The starting design was an 84-residue minibinder modelled against a nuclear transport factor 2 family protein from the Bacteroidota/Chlorobiota group. Every structure and outcome described here was computed, and none rests on a binding measurement.

Target sequence: MTLLERAQHLQDLASSGETIFEAIDTYYADDVEVVEATGETFHGRETQAGRVQEWIESVEAIHGGGLTAIAAHETAEGTGVVFAETTTDVTFKGAPRTQFDEVAVQRWEGGKVVHERFYYPTAGMNDGA

Starting design: QRFKLPDPKVPKVGQGEIYYAEEDENIAIMINTKGNLVVLPLDPDGKLIAVTIPLGADADSITEEEFYKKLEKALDRIEELEAQ

Computed backbone of the complex, before any changes:
Amino acid sequence: MTLLERAQHLQDLASSGETIFEAIDTYYADDVEVVEATGETFHGRETQAGRVQEWIESVEAIHGGGLTAIAAHETAEGTGVVFAETTTDVTFKGAPRTQFDEVAVQRWEGGKVVHERFYYPTAGMNDGA
Amino acid sequence: QRFKLPDPKVPKVGQGEIYYAEEDENIAIMINTKGNLVVLPLDPDGKLIAVTIPLGADADSITEEEFYKKLEKALDRIEELEAQ
């Protein structure tokens, strides 16, 4: 499996609450570092599994979303960098419906995510010519 | 110039390529499923400045000439935003 194929499979598994924990178990390193778009940093696959569970419990409804773009640069088998853009259209318990985009930048080593950082895209440009 | 890219190829919709611009900098150049060109340099200090340019209904058949034109505009916009 190429790095792109691994990263795509991670996203496929992560697209459903039925398979998202399989995604974490399969593709996250035990000592993964995750940096949220706010800059807050979390360490360990088990910590990330717990945070995902909390997120799932906070959701009232998912209206749409998923992976919108993916790119990978492989420097060795299962090693390199992945960019994944996603969109989420969601209602959290006690809050109004919201939609947001995120970019995850992942560093992969030996078929596992060892570092992941999330970003909110900062600008758009309407340049329809 | 901050980004010296060898002839980037036109991505398929939903995919992209990552290029090394200089000295460990990465730039992702993607076309997303919404039909937008997305250009994302990774700042070593952890800021991501993303520029999104609509390509219209022909995103899956964009010519190389039109792609490079839009890409150049995206890169110019990134430089503007970095200067703020």

The binder lay across a sheet of the target. In its first strand, G14 and G16 made backbone hydrogen bonds with target I70, while I18 rested on target A71, A72, H73 and V81. Binder A28, M30, L40 and L42, from the second and third strands, gathered around target F83. Nearby, binder N32 hydrogen-bonded to target E85, T33 paired with the backbone of target T68, and K34 formed a salt bridge with target D101. The fourth strand ran past target R117, Y119, P121 and M125.

Each variant was built on the best design so far, called the baseline, and compared with it.

The first variant was G14A+I18Y+A50V, and its predicted binding was much worse. No reliable pose emerged, so there were no new contacts to inspect. All three replacements added bulk at the interface: at a glycine bonded to target I70, in the patch around target A71 to H73, and against target P121. Crowding was a plausible cause, though it could not be traced to one site.

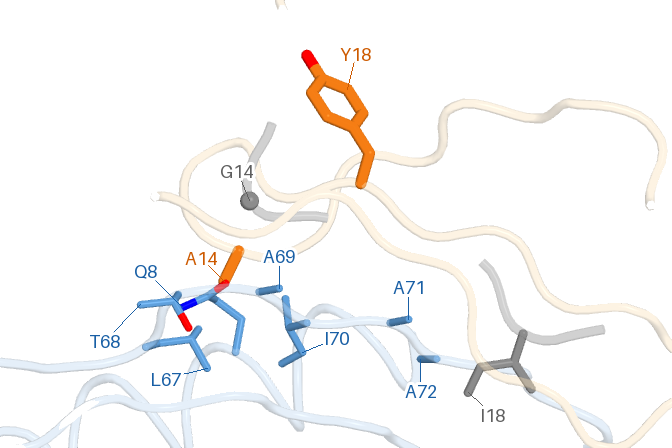
I18Y and G14A laid onto the baseline's pose near target L67 to A72, with old side chains gray, new ones orange and target residues blue, as in all the close-ups. The close-ups each come from a single predicted structure, whose polar contacts are dashed; the description keeps to bonds found in a majority of the models.

Next came A28F+I49T, judged strongly destabilizing for predicted binding. Again the complex could not be modelled with confidence. Binder A28 had sat against target F83, where a second aromatic ring may have found no room. Binder I49 had only grazed target T122, making it the less obvious suspect.

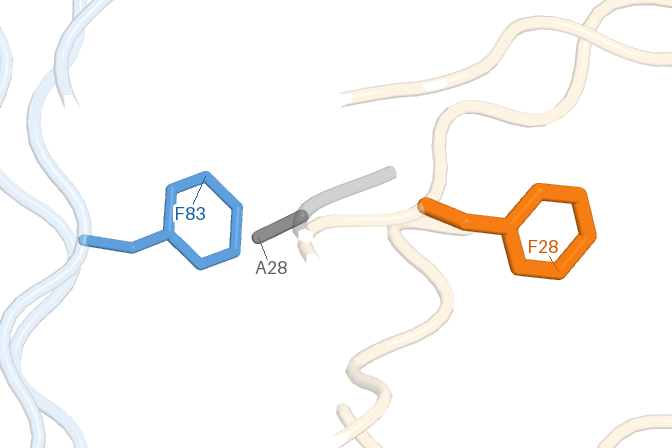
A28F laid onto the baseline's pose beside target F83.

The binder bearing P6A+I18V was expected to hold the target far better than the baseline. Binder position 6 had no lasting contact before or after. Valine at 18, one carbon smaller than isoleucine, kept target A71, A72 and H73 and exchanged V81 for F83. It may have let the strand settle more snugly, although removing a proline could also have helped by changing the loop. Both replacements were carried forward.

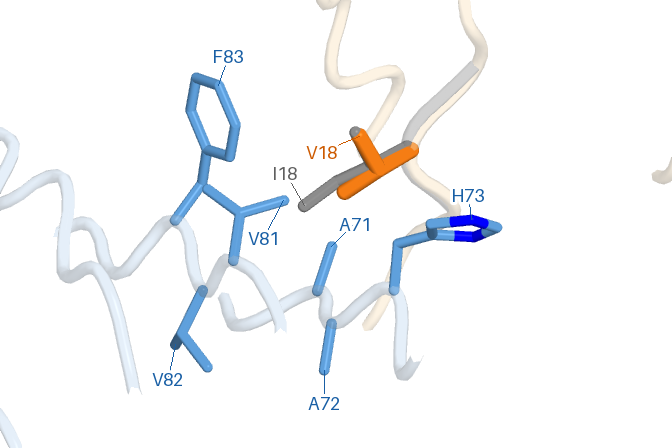
I18V among target A71, A72, H73, V81 and F83.

According to the model, V13R+K34N probably lowered affinity a great deal. Binder position 13 stayed clear of the target. K34 had leaned on target T87 and paired with D101, and asparagine kept neither contact. A short, neutral amide cannot supply lysine's reach or charge, which offered the likeliest explanation.

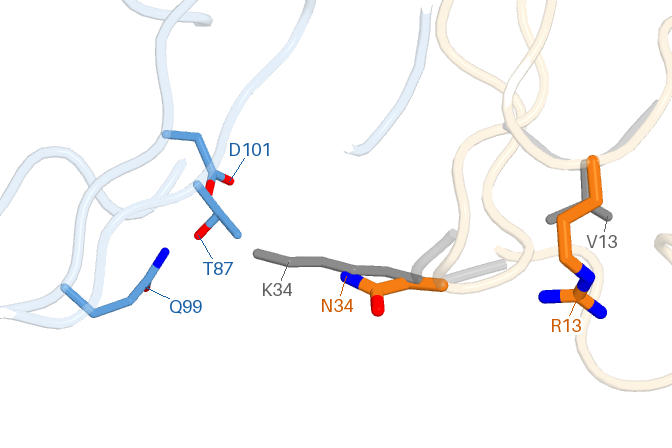
K34N and V13R, with target T87, Q99 and D101.

With N26E+L40Y, predicted binding improved. Binder N26 had touched target F83, whereas glutamate formed a salt bridge with target R107. Tyrosine at 40 preserved leucine's packing on target F83 and V103 and added a hydrogen bond to E85, while binder L42 picked up target V105. Tyrosine seems suited to a site where a greasy surface borders a carboxylate, since it has both a ring and a hydroxyl. The pair entered the baseline together, with their separate shares unknown.

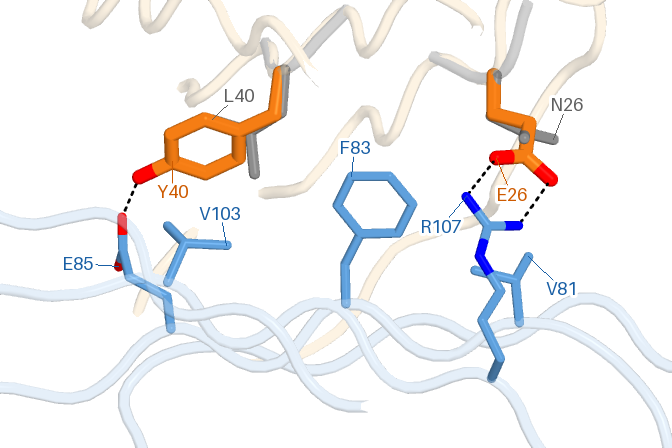
L40Y and N26E with target V81, F83, E85, V103 and R107.

For E17Y+Y40L, the computed verdict was a large loss of binding. Binder position 17 only brushed the target with either side chain. Leucine at 40 still covered target F83 and V103 but could not bond to E85, and binder G46 lost its backbone hydrogen bond to target Y119. New contacts from binder M30 to target F83 and from binder K34 to target T87 apparently did not compensate. The missing hydroxyl was a reasonable suspect.

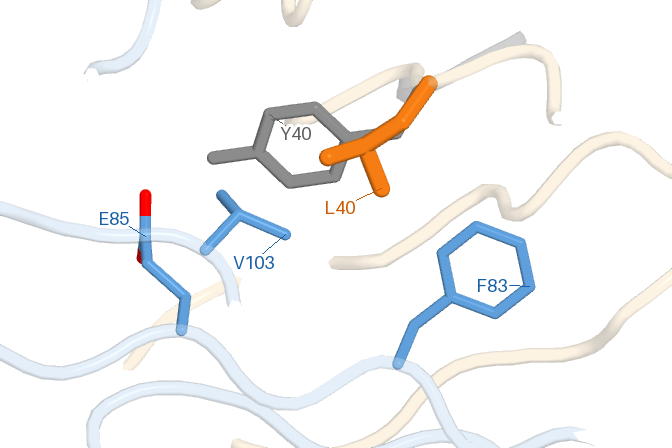
Y40L beside target F83, E85 and V103.

A binder carrying G16P+K34D+L42E was predicted to stick much less well than the baseline. It found no dependable pose, and each replacement had a chemical drawback. Proline lacks the backbone NH that a strand uses for pairing, here with target I70. Aspartate at 34 would face the like charge of target D101, and glutamate at 42 would press a charge onto target F83 and V105.

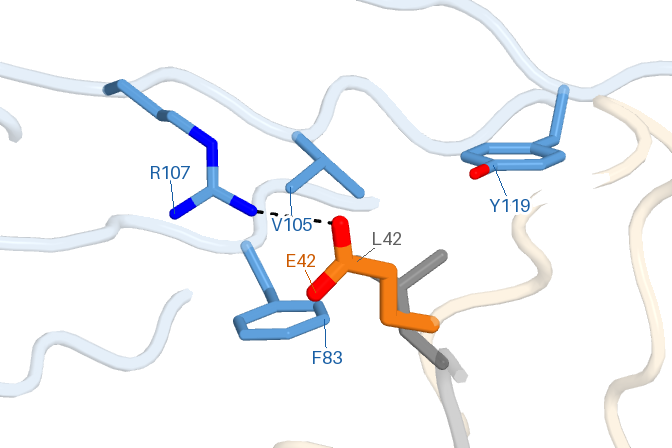
L42E with target F83, V105, R107 and Y119.

The model suggested that Y20H+G46V sharply reduced affinity. Histidine at binder position 20 rested on target H73, as tyrosine had. Valine at 46 lost glycine's backbone bond to target Y119, perhaps because a branched residue cannot easily adopt the same backbone shape. Binder L48, A50 and K73 gained polar contacts with target T122, G124 and D127, respectively, a reminder that extra contacts need not make a better design.

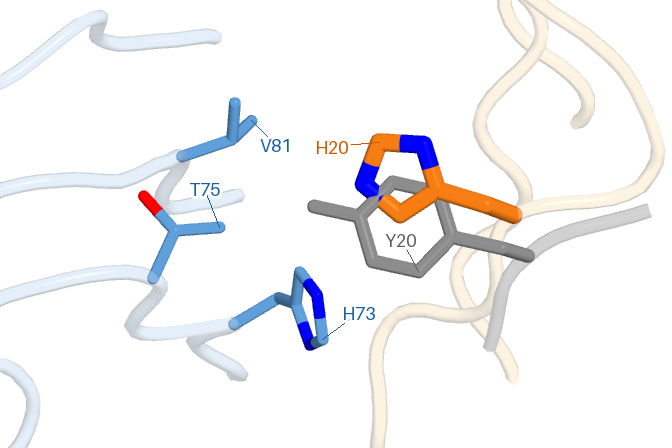
Y20H near target H73, T75 and V81.

When V18I+N32F+Y40L was tried, predicted binding fell steeply. The pose became uncertain. Two replacements restored starting residues, while phenylalanine displaced binder N32, which had touched target T68 and bonded to E85. Neither phenylalanine nor leucine has a side chain that can donate a hydrogen bond, so target E85 would have lost both its binder partners, a possible reason for the size of the drop.

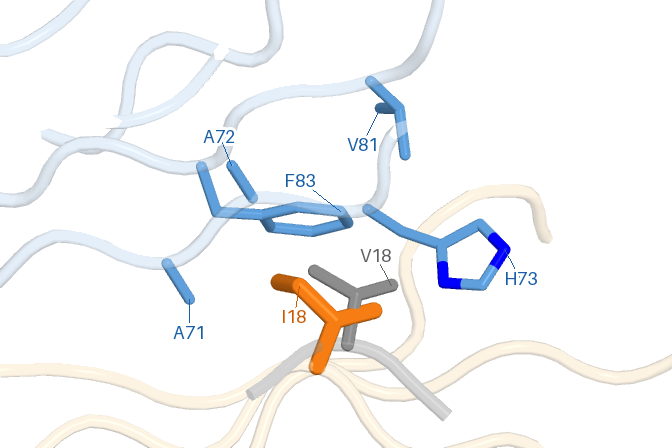
V18I laid onto the baseline's pose among target A71, A72, H73, V81 and F83.

The variant V18E+G46L was computed to be strongly destabilizing for binding. Of valine's partners, glutamate at 18 retained only target H73, as might be expected of a charge in a mostly nonpolar patch. Leucine at 46 had no stable contact where glycine had bonded to target Y119. The salt bridge from binder E26 to target R107 also disappeared.

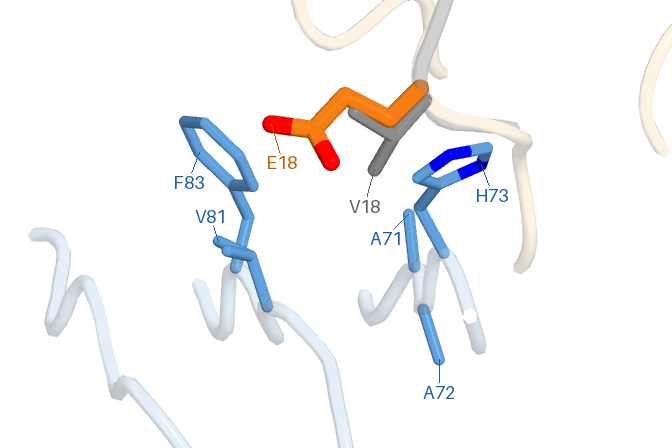
V18E with target A71, A72, H73, V81 and F83.

With V18A+D45N, the binder was expected to grip far more weakly than the baseline. Alanine at 18 gave up target A71, though it kept A72, H73 and F83 and added a backbone bond to H73. Binder position 45 remained out of contact. Elsewhere, binder E26 traded target R107 for V81, binder L42 left target F83, and binder G46 released target Y119. Alanine may have been too small to keep the sheet seated, or the loop change may have disturbed its neighbors.

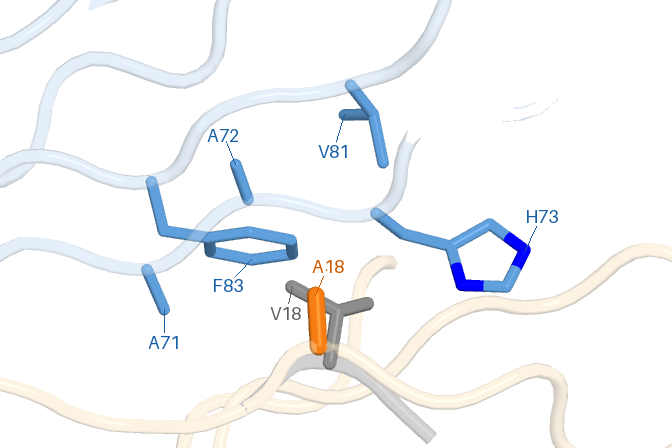
V18A against target A71, A72, H73, V81 and F83.

In the model, E17W+L48Y probably cost a great deal of affinity. Tryptophan at binder position 17 merely skimmed target A71. Tyrosine at 48 kept leucine's contact with target Y119 and gained a backbone bond to T122, while binder E26 and R77 reached target V81 and M125, respectively. The only loss elsewhere was the bond from binder G46 to target Y119. The larger ring might have shifted that strand, but the contacts did not fully explain the decline.

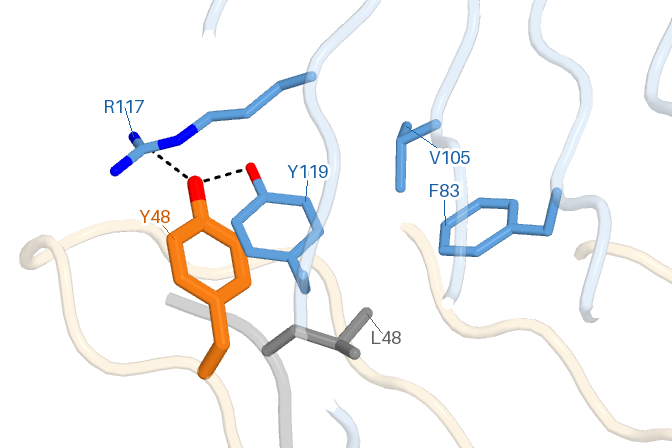
L48Y near target F83, V105, R117 and Y119.

The effect of E17V+E26D+N32H was a large drop in predicted binding. No trustworthy pose remained. Binder position 17 had been peripheral, but the other two had made polar contacts. Aspartate at 26 kept the charge with less reach toward target R107, and histidine at 32 might not fit as asparagine had beside target T68 and E85.

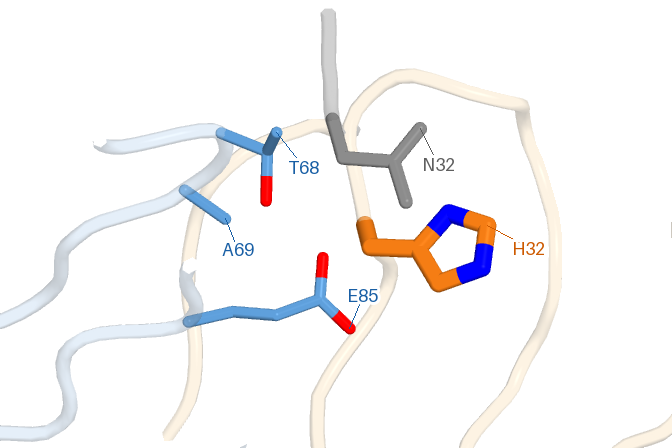
N32H beside target T68, A69 and E85.

For E26F+T33D+G46A, the prediction was heavily unfavorable to binding. Phenylalanine at binder position 26 replaced the salt bridge to target R107 with packing on V81. Aspartate at 33 preserved threonine's contacts with target T68, including the backbone bond. Alanine at 46 lost the bond to target Y119, as valine and leucine had, suggesting that even a methyl group was awkward there.

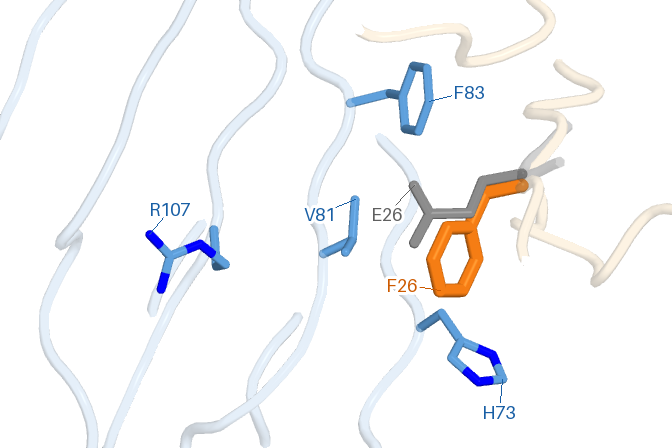
E26F with target H73, V81, F83 and R107.

The binder bearing G16K+Y20L+E26D was modelled as holding on far less well than the baseline. Its placement was unreliable. Lysine added a long, charged side chain where glycine had paired with target I70, leucine removed the ring lying on target H73, and aspartate again shortened the reach to target R107. Any of these could have contributed.

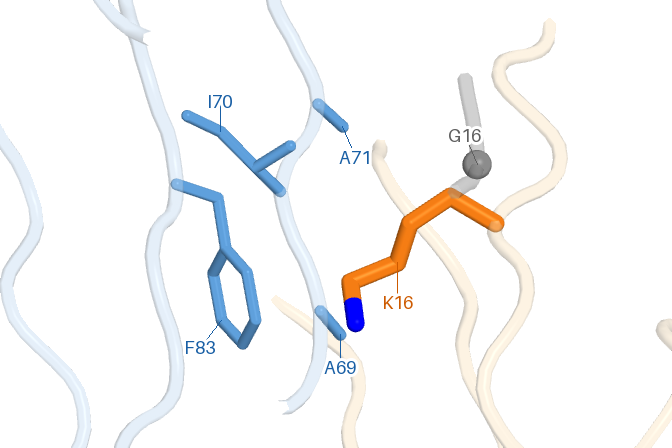
G16K near target A69, I70, A71 and F83.

By the model's estimate, E17Y+Y40S+D60E weakened affinity greatly. Binder position 17 stayed marginal, and 60 stayed off the target. Serine at 40 still touched target F83 but lost V103 and E85, so a hydroxyl without the ring's length seemed insufficient. Binder V18 also lost target F83 and binder G46 lost target Y119, while binder M30 and L42 gained target F83 and V81, respectively.

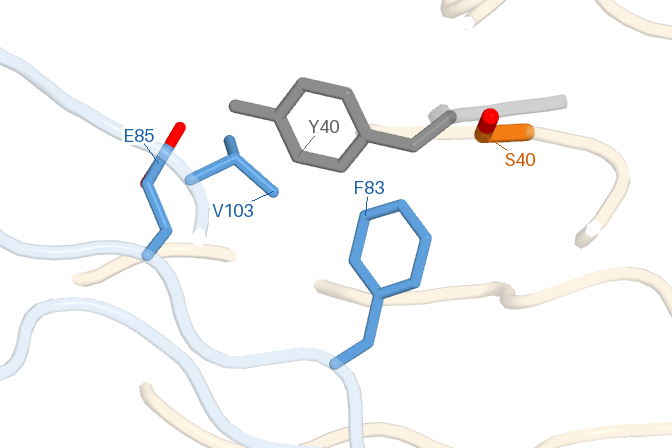
Y40S with target F83, E85 and V103.

Under V18A+M30K, predicted binding became much worse. No convincing pose was found. Binder M30 had lain over target A69, I70 and A71, a nonpolar stretch that offers little to lysine's charge. Alanine at 18 would have thinned the packing on the adjoining surface at the same time.

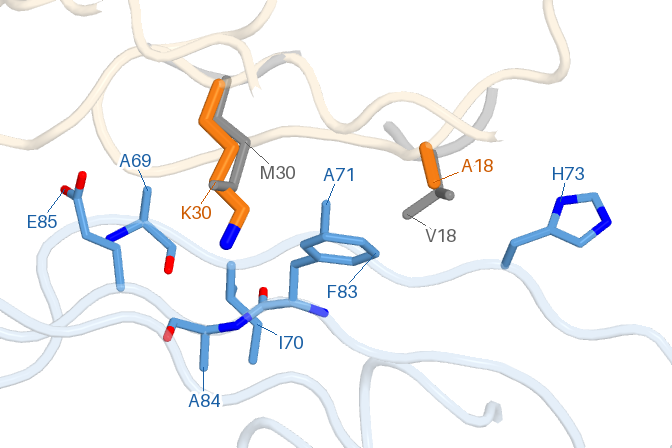
V18A and M30K laid onto the baseline's pose near target A69 to A71, H73 and F83 to E85.

The variant E17Y+P41L+D43T was judged stabilizing for predicted binding. The contacts did not explain the gain: tyrosine at 17 only brushed target A71, and binder positions 41 and 43 made no persistent contact before or after. Leucine and threonine generally suit strands better than proline and aspartate, so they may have steadied the strand carrying binder Y40 and L42. All three were kept. E17Y had also appeared in both variants that gave up Y40 while retaining a pose, and its acceptance here pointed toward position 40 as the cause of those losses.

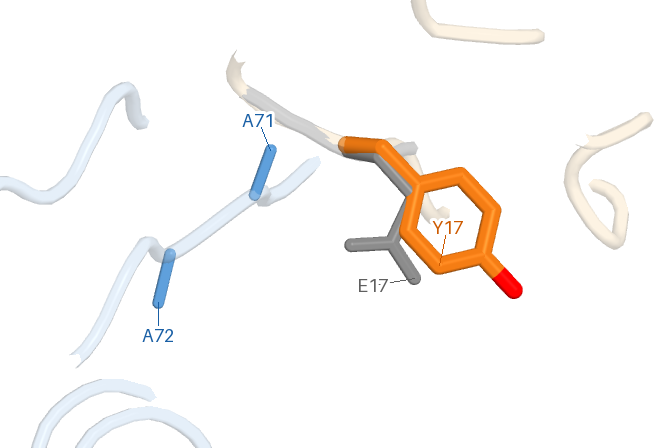
E17Y beside target A71 and A72.

This was the best design overall, combining P6A+E17Y+I18V+N26E+L40Y+P41L+D43T. It had a confidently modelled interface and was predicted to bind far better than the starting design.

Final design: QRFKLADPKVPKVGQGYVYYAEEDEEIAIMINTKGNLVVYLLTPDGKLIAVTIPLGADADSITEEEFYKKLEKALDRIEELEAQ

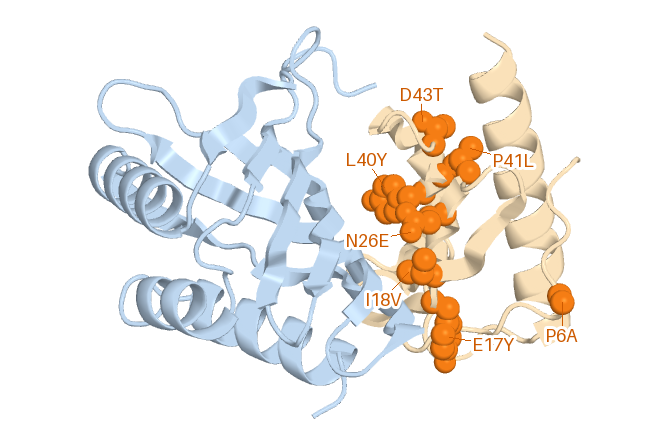
The whole final complex, with the target pale blue, the binder pale orange and the side chains that differ from the start as orange spheres.

For this target, the predictions favored close, modestly sized packing around its F83 and its A69 to H73 strand. On the binder, that meant valine at 18, alanine at 28, methionine at 30 and leucine at 42, with tyrosine at 20 against target H73 and leucine at 48 against target V103 and Y119. Backbone bonds held the edges: binder G14 and G16 to target I70, binder T33 to target T68, and binder G46 to target Y119.

Around that core, the predictions favored polar side chains of matching charge and length: binder E26 for target R107, binder K34 for target D101, and binder N32 and Y40 for target E85, with the tyrosine also covering target F83 and V103. They disfavored replacing the three interface glycines, putting charges or bulky rings at 18, 28, 30 or 42, shrinking 18 to alanine, and shortening or removing the polar partners. Because replacements always came in groups, these preferences remain inferences about individual positions.